Engineer: The target is the MATH domain and coiled-coil domain-containing protein At2g42465-like from *Camelina sativa*, possibly just one domain of it. Its sequence: MFEIEGFEFLSTQAFPVSRLFMKHPDIAIDFKLNCKGLKTAYMNTIISLIKTLCRPPKSFSETELSSIDSDLRELTEACFKLDWLKTKLEEVSLLRKKEIADDLRVQKLEERVKSAQLTLSDIIVELETEKAKSAAAASKLLSFFRHYLMPKSSGV
The binder is an 88-residue minibinder, and the starting design reads: MKKPTKKDKKLLKEVLKGEKGIIKAFVFILKENGLDDLAKEYENYKTFSEMFEAYKKTENKEDKEKIQELWLKLMDKMDELFEELLKQ

Computed backbone of the complex, before any changes:
């Protein structure tokens, strides 16, 4: 166990805790609760939210983002200074919306390509049909030419 | 992932010893960056709480920013190395 600013942590938490306090030295300056278990639970929640918000933006559901927002409000009401984390949540939420919109645009273009490919296939069939009609007409003329105008090879 | 250097492996071994090892690794980083006076001060600390109190009391803005920068860089490096170790 180690201690910082009246909060107690497992030794395995030294990296995230030290990073948090060094990056945001005023994070708990107004925090007044004295219950050690509750203090630890609050800080563990903050550490968990920081880690959670490093996930790719599209990995979040709306429900998850709403739950994170609710947690941040409760922590702010407990007097932690978390404006930087609220800003991170806003950034992730905006990026998620943009990435979803981008994916939808790609999906719509892929549907248009598929539709164009089906149209092209139909046109190819129509072209091959007309080629067959033309070949049949030419064959008929050639058969007439061979029958009436060209000497026959013996019928074998 | 970046391949760990011999220096990186030595720093990781110190960090795994606990708070005192983490501070020792930070002192080494301070010396590497030409901050020998700060390294002299910080080598006397045994806990992160002691180091953090010293950091908060640092009035020189350049020193304060450098301490913060180098500490955060060390933590990021150790996270990378720890993740590589766990993949074995």
């Amino acid at each position: 166990m180690f201690e910082i600013e009246g909060f107690e942590f497992l030794s395995t938490q030294a990296f995230p805790v030290s990073r948090l306090f060094m990056k945001h030295p005023d994070i708990a300056i107004d925090f007044k609760l004295n219950c050690k278990g509750l203090k630890t639970a609050y800080m563990n929640t903050i550490i968990s939210l920081i880690k959670t918000l490093c996930r790719p933006p599209k990995s979040f559901s709306e429900t998850e983002l709403s739950s994170i927002d609710s947690d941040l409000r409760e922590l702010t009401e407990a007097c932690f200074k978390l404006d930087w984390l609220k800003t991170k949540l806003e950034e992730v939420s905006l990026l998620r919306k943009k990435e979803i919109a981008d994916d939808l645009r790609v999906q719509k273009l892929e549907e248009r390509v598929k539709s164009a490919q089906l149209t092209l296939s139909d046109i190819i069939v129509e072209l091959e049909t007309e080629k067959a009609k033309s070949a049949a007409a030419a064959s008929k003329l050639l058969s007439f030419f061979r029958h009436y105008l060209m000497p026959k090879s013996s019928g074998v | 992932m970046k391949k760990p250097t011999k220096k990186d492996k030595k720093l990781l071994k110190e960090v795994l010893k606990g708070e005192k090892g983490i501070i020792k690794a930070f002192v080494f980083i301070l010396k590497e960056n030409g901050l020998d006076d700060l390294a002299k001060e910080y080598e006397n600390y045994k806990t992160f709480s002691e180091m953090f109190e010293a950091y908060k009391k640092t009035e020189n803005k350049e020193d304060k920013e450098k301490i913060q920068e180098l500490w955060l860089k060390l933590m990021d490096k150790m996270d990378e190395l720890f993740e590589e170790l766990l993949k074995q």
How does it sit on the target?

Analyst: In the model, binder helices 4 and 5 do most of the work, with help from helices 1 and 2. They cover a target helix running from A14 to K23, the strand residues F2, E3 and I4, and the nearby loop residues E5 and P25. Binder F48 packs against the target's S18, and F52 reaches I4, E5, F21, M22 and P25. Y55, W71 and L72 add packing around M22, S18, R19 and K23, while V15, I22, M75 and M78 meet the target's F15. Charge matters too: K56 pairs with the target's E5, and D76 and D79 pair with its R19. One caution: both the structures and the effect of each change are inferred from a structure prediction model, and nothing here is measured.

Engineer: The first design is E19K + F52W + D76L. What do those residues do beforehand?

Analyst: E19, on helix 2, packs on the target's F2. F52 fills the space among I4, E5, F21, M22 and P25, and D76 forms a salt bridge with R19. With all three mutations, the design is predicted to bind far more weakly, and the model finds no placement it trusts. Losing D76's negative charge opposite R19 may contribute, but the three changes can't be separated. The starting design remains the running best.

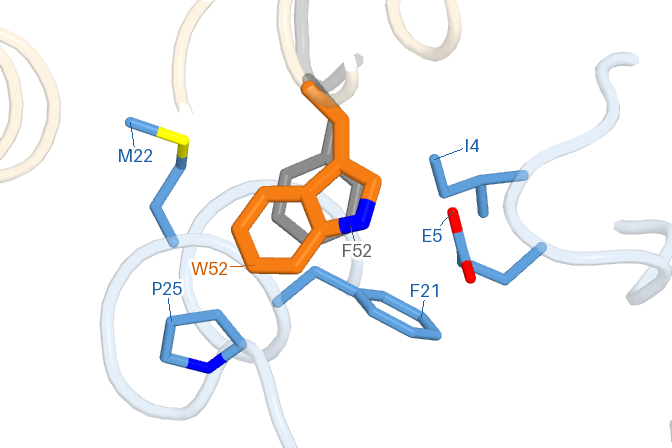
Close-up of F52W laid onto the earlier design's pose, with the old side chain in gray, the new one in orange and the target's I4, E5, F21, M22 and P25 in blue. Throughout, dashed lines are the polar contacts of just the one model drawn; only those that persist from model to model count as bonds in the text.

Engineer: Next, F48Y + F52Y + W71M on that same starting design. What is being replaced?

Analyst: F48 packs on S18, F52 has its broad set of contacts, and W71 both hydrogen-bonds to S18 and packs on S18 and M22. The predicted binding is about the same, so the running best stays put. Y48 now packs on F2, I4, A14 and S18 and hydrogen-bonds to S18. Y52 hydrogen-bonds to E5 but loses F21 and P25, and M71 keeps only M22. Gains and losses may simply offset each other.

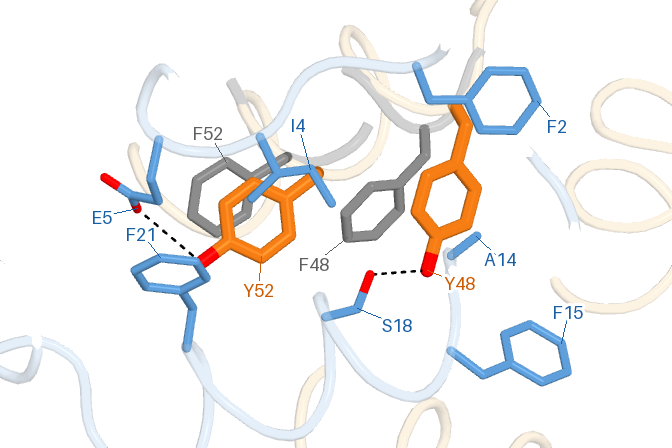
Close-up of F48Y and F52Y, with the old binder laid onto the new pose and the target's F2, I4, E5, A14, F15, S18 and F21 shown.

Engineer: And Y55H + I67L + M78E?

Analyst: Y55 packs on the target's M22, I67 only grazes that same residue, and M78 packs on F15. This design is predicted to bind far more weakly, with no reliable pose, and is not kept. A charged glutamate is a poor match for the aromatic F15, which may be part of the reason, though the other two mutations came with it.

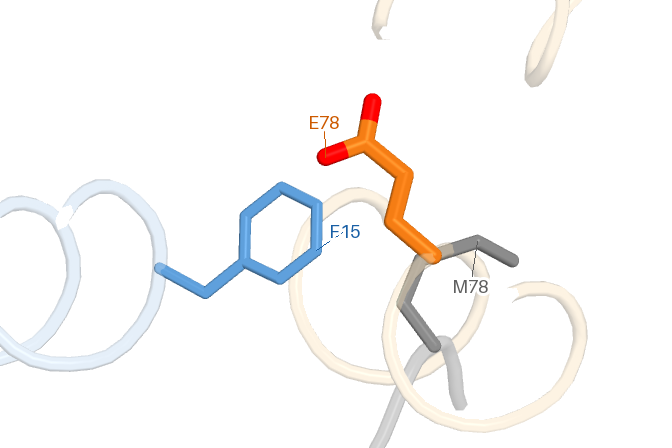
Close-up of M78E beside the target's F15.

Engineer: Now a single mutation, Q68M. What does Q68 contribute?

Analyst: Its side chain hydrogen-bonds to the backbone of the target's M22. With methionine there, the design is predicted to bind far more weakly, and the model no longer settles on a dependable pose. The running best is unchanged. Methionine is similar in length but can't make that hydrogen bond, which is the likely problem.

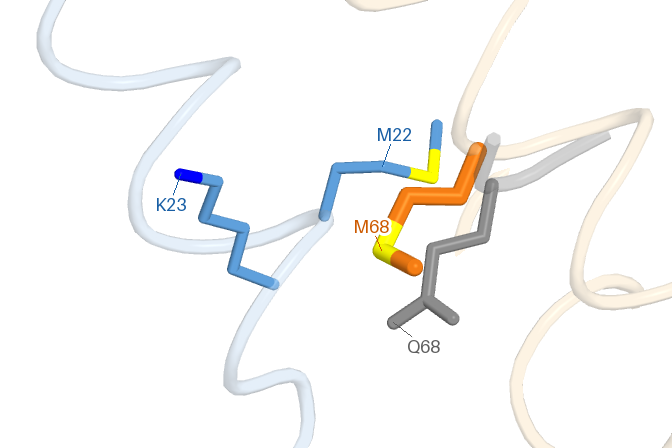
Close-up of Q68M near the target's M22 and K23.

Engineer: What about F52V + Q68M + D76I?

Analyst: That touches three contacts at once: F52's wide packing, Q68's hydrogen bond to the M22 backbone, and D76's salt bridge with R19. The design is predicted to bind far more weakly, again without a trustworthy pose, and is dropped. Q68M alone already has an effect of that size, so this result says little about the other two. Valine is also much smaller than phenylalanine and would probably fill less of the space at 52.

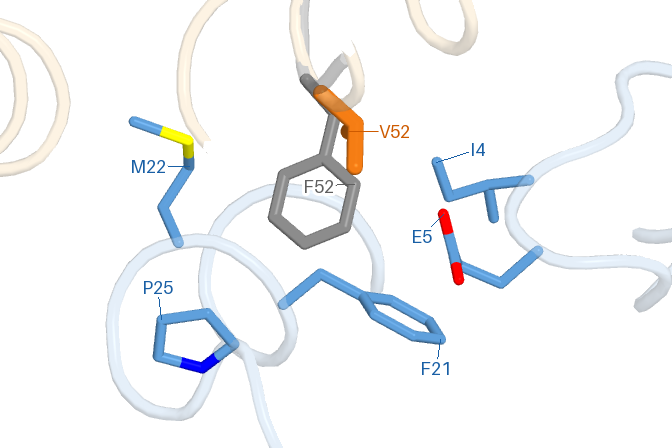
Close-up of F52V laid onto the earlier design's pose, with the target's I4, E5, F21, M22 and P25.

Engineer: K56Q, on its own. What does the lysine touch?

Analyst: It makes a salt bridge with the target's E5. The glutamine design is predicted to bind more weakly, so the lysine stays. Q56 comes only loosely near E5 and P25. The likely reason is charge: glutamine is neutral and can't pair with the glutamate.

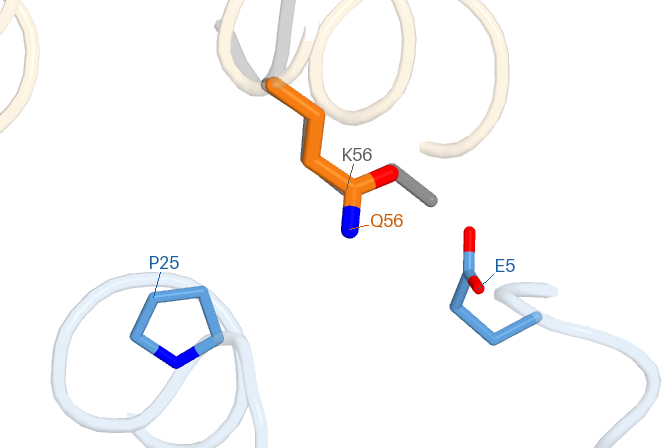
Close-up of K56Q near the target's E5 and P25.

Engineer: S49V is also a single mutation. Is S49 in contact with anything?

Analyst: Only marginally, at the edge of the target's E3 and I4. Even so, the valine design is predicted to bind far more weakly, with no convincing pose, and is set aside. Such slight contacts don't explain so large an effect. Perhaps a bulkier, nonpolar side chain suits this spot less well than a small polar one.

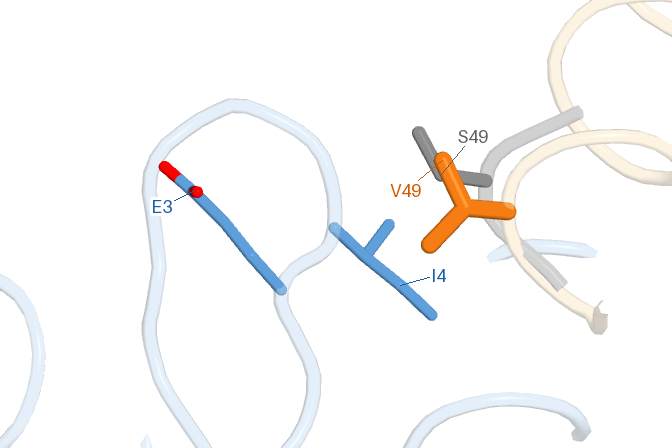
Close-up of S49V near the target's E3 and I4.

Engineer: F52Y came up earlier in company. What happens when it is the only mutation?

Analyst: F52 starts with its packing on I4, E5, F21, M22 and P25. Alone, F52Y is predicted to bind far more weakly, and phenylalanine is retained. Y52 keeps all of those contacts except P25 and adds a hydrogen bond to the backbone of F21, while binder I22 loses its packing on F15. The added hydroxyl may sit poorly in a largely nonpolar setting, despite its new hydrogen bond.

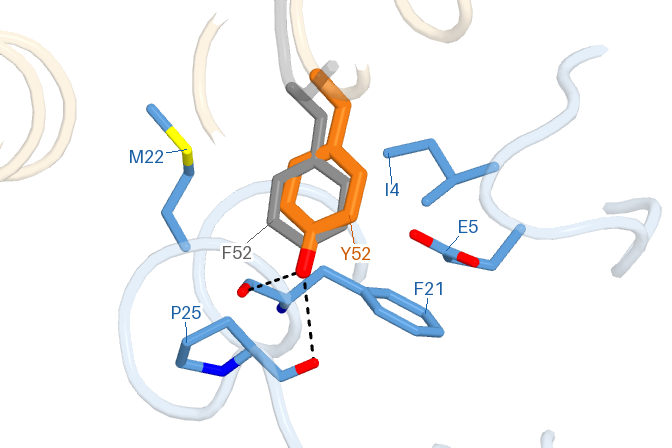
Close-up of F52Y among the target's I4, E5, F21, M22 and P25.

Engineer: Then M51L. Where does M51 point?

Analyst: It sits on helix 4 and just skims the target's M22. With leucine, the design is predicted to bind more tightly, so M51L is carried forward in the new running best. L51 itself has no steady target contact. Elsewhere, I22 gains A14 and D79 gains packing on F15, while W71 loses its hydrogen bond to S18 and L72 its packing on R19. These mixed shifts don't explain the gain.

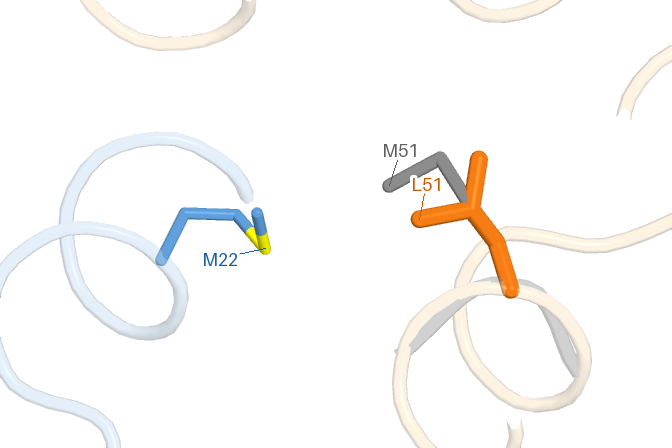
Close-up of M51L near the target's M22.

Engineer: On top of M51L, try Y55F + Q68K + W71F. What are the old contacts now?

Analyst: Y55 packs on M22 and P25, Q68 hydrogen-bonds to the M22 backbone, and W71 packs on S18 and M22. Predicted binding is essentially level, so the running best stays as it is. F55 and F71 keep the packing of the residues they replace. K68 loses the hydrogen bond but packs on M22. Both new aromatic residues preserve a nonpolar ring, which may be why the swap is tolerated.

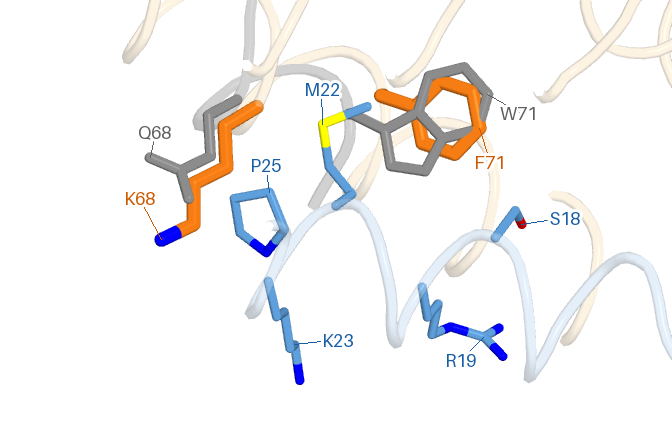
Close-up of Q68K and W71F near the target's S18, R19, M22, K23 and P25.

Engineer: K20E reverses a charge on helix 2. Does K20 meet the target?

Analyst: Not steadily, and neither does E20. The design is nonetheless predicted to bind more weakly, and the lysine is kept. Several contacts shift elsewhere: F48 loses S18 and F21, while F52 gains S18. Nothing at position 20 itself accounts for the result.

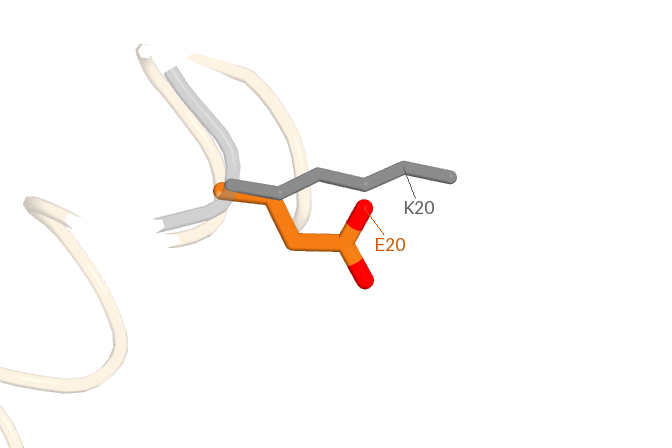
Close-up of K20E, with the old binder laid onto the new pose and no target residue close enough to be drawn.

Engineer: Next is Y45I + W71Y + M75L, again on the M51L design.

Analyst: Y45 lies in a loop with no steady target contact. W71 packs on S18 and M22. M75 packs on F15 and R19, and its backbone also hydrogen-bonds to R19. Together the three mutations are predicted to bind more tightly, so all three join M51L in the running best. Y71 keeps the packing and adds a hydrogen bond to S18. L75 keeps its packing, though the backbone hydrogen bond is gone. Y71's mix of ring and hydroxyl suits a site with both M22 and S18, but no single mutation can be given the credit.

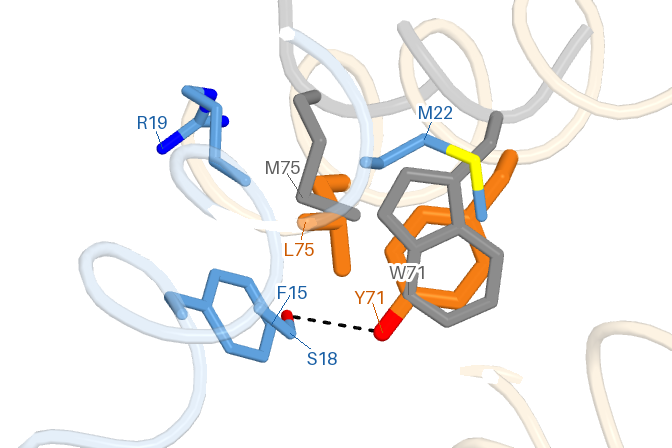
Close-up of W71Y and M75L near the target's F15, S18, R19 and M22.

Engineer: With those four in place, what does S49R + F52W + I67N do?

Analyst: S49 lies near E3, I4 and E5 without really engaging them, F52 packs on I4, S18, F21 and M22, and I67 skims M22. The new design is predicted to bind far more weakly, in a different pose, and is not adopted. R49 does gain a salt bridge with E5 and packing on I29, but W52 touches only P25. Tryptophan's extra bulk may not fit where phenylalanine did, though the mutations are not separated.

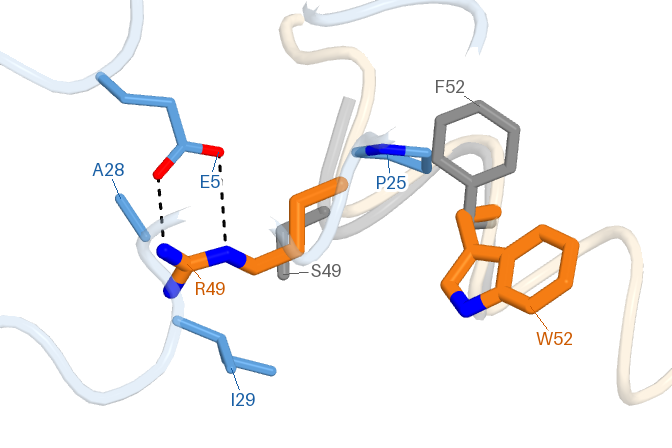
Close-up of S49R and F52W, with the old binder laid onto the new pose and the target's E5, P25, A28 and I29 shown.

Engineer: And L72H + L75F + D76S?

Analyst: L72 packs on R19, M22 and K23, L75 on F15 and R19, and D76 holds its salt bridge with R19. This design is predicted to bind far more weakly, leaving the running best unchanged. H72 retains only R19, F75 keeps both of its partners, and S76 has no steady contact. Serine carries no charge to pair with R19, a plausible part of the loss within this trio.

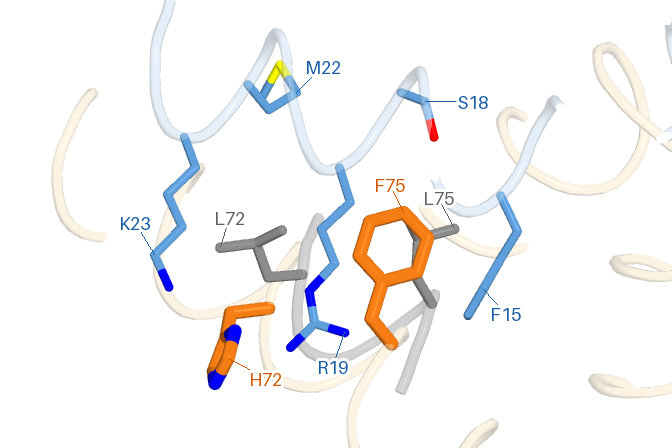
Close-up of L72H and L75F near the target's F15, S18, R19, M22 and K23.

Engineer: F52Y alone once more, this time on the improved background?

Analyst: Here F52 packs on I4, S18, F21 and M22. The tyrosine design is predicted to bind more weakly, so F52 remains. Y52 exchanges S18 for E5 and hydrogen-bonds to the backbone of P25. As before, the extra polar group seems not to repay its place among mostly nonpolar neighbors.

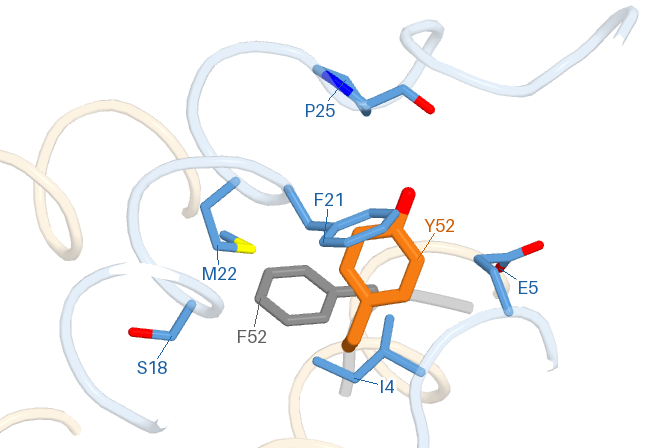
Close-up of F52Y near the target's I4, E5, S18, F21, M22 and P25.

Engineer: What about I67E + Y71F + L75V?

Analyst: I67 grazes M22, Y71 hydrogen-bonds to S18 and packs on S18 and M22, and L75 packs on F15 and R19. The combination is predicted to bind far more weakly, with no pose to rely on, and is rejected. Phenylalanine at 71 was tolerated in an earlier combination, so it is not an obvious culprit. A charge at 67, close to the nonpolar M22, may hurt more, but that remains untested alone.

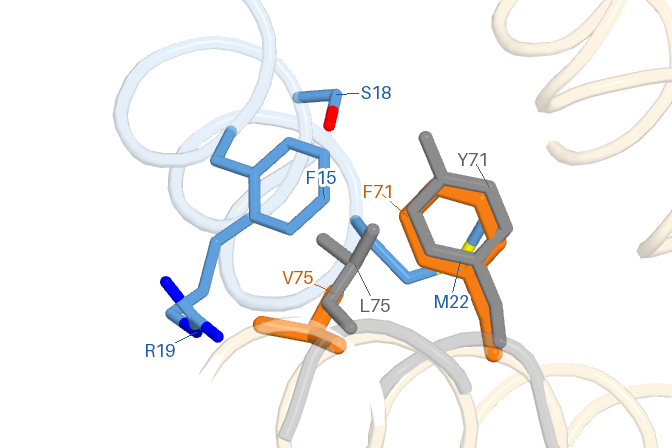
Close-up of Y71F and L75V laid onto the earlier design's pose, with the target's F15, S18, R19 and M22.

Engineer: So which design stands at the end?

Analyst: The one carrying Y45I + M51L + W71Y + M75L, which is predicted to bind far more tightly than the starting design. Its sequence: MKKPTKKDKKLLKEVLKGEKGIIKAFVFILKENGLDDLAKEYENIKTFSELFEAYKKTENKEDKEKIQELYLKLLDKMDELFEELLKQ

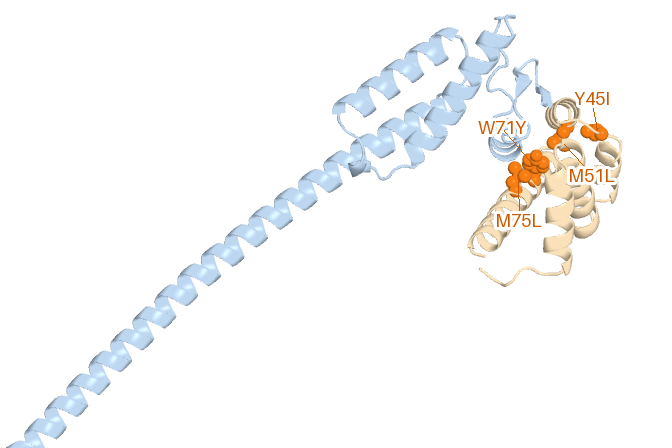
The whole final complex, with the target in pale blue, the binder in pale orange and the side chains that differ from the start as orange spheres.

Engineer: What does this target want from a binder?

Analyst: The predictions favor a nonpolar core with polar and charged contacts around it. Position 52 carries much of that core and does best as phenylalanine: tyrosine alone is predicted to weaken binding on two backgrounds, though it held level alongside F48Y + W71M. Tryptophan and valine appeared only in losing combinations. Around the target's M22 and S18, position 71 is more forgiving. Tryptophan and tyrosine both serve, and phenylalanine or methionine can hold level in some combinations. Position 75 accepts methionine or leucine against F15.

Among the polar positions, keep a lysine at 56 for the target's E5. Keep glutamine at 68, since methionine alone is costly, although lysine was tolerated in one combination. Aspartate at 76 suits R19; every replacement came in a losing group, so its own weight is uncertain. Avoid valine at 49, and be wary of putting charge at 67 or 78, where the evidence is only from combinations.

Finally, contacts aren't everything. M51L helps and K20E hurts in the predictions, yet neither new side chain steadily touches the target. Positions outside the interface deserve testing too, preferably one at a time.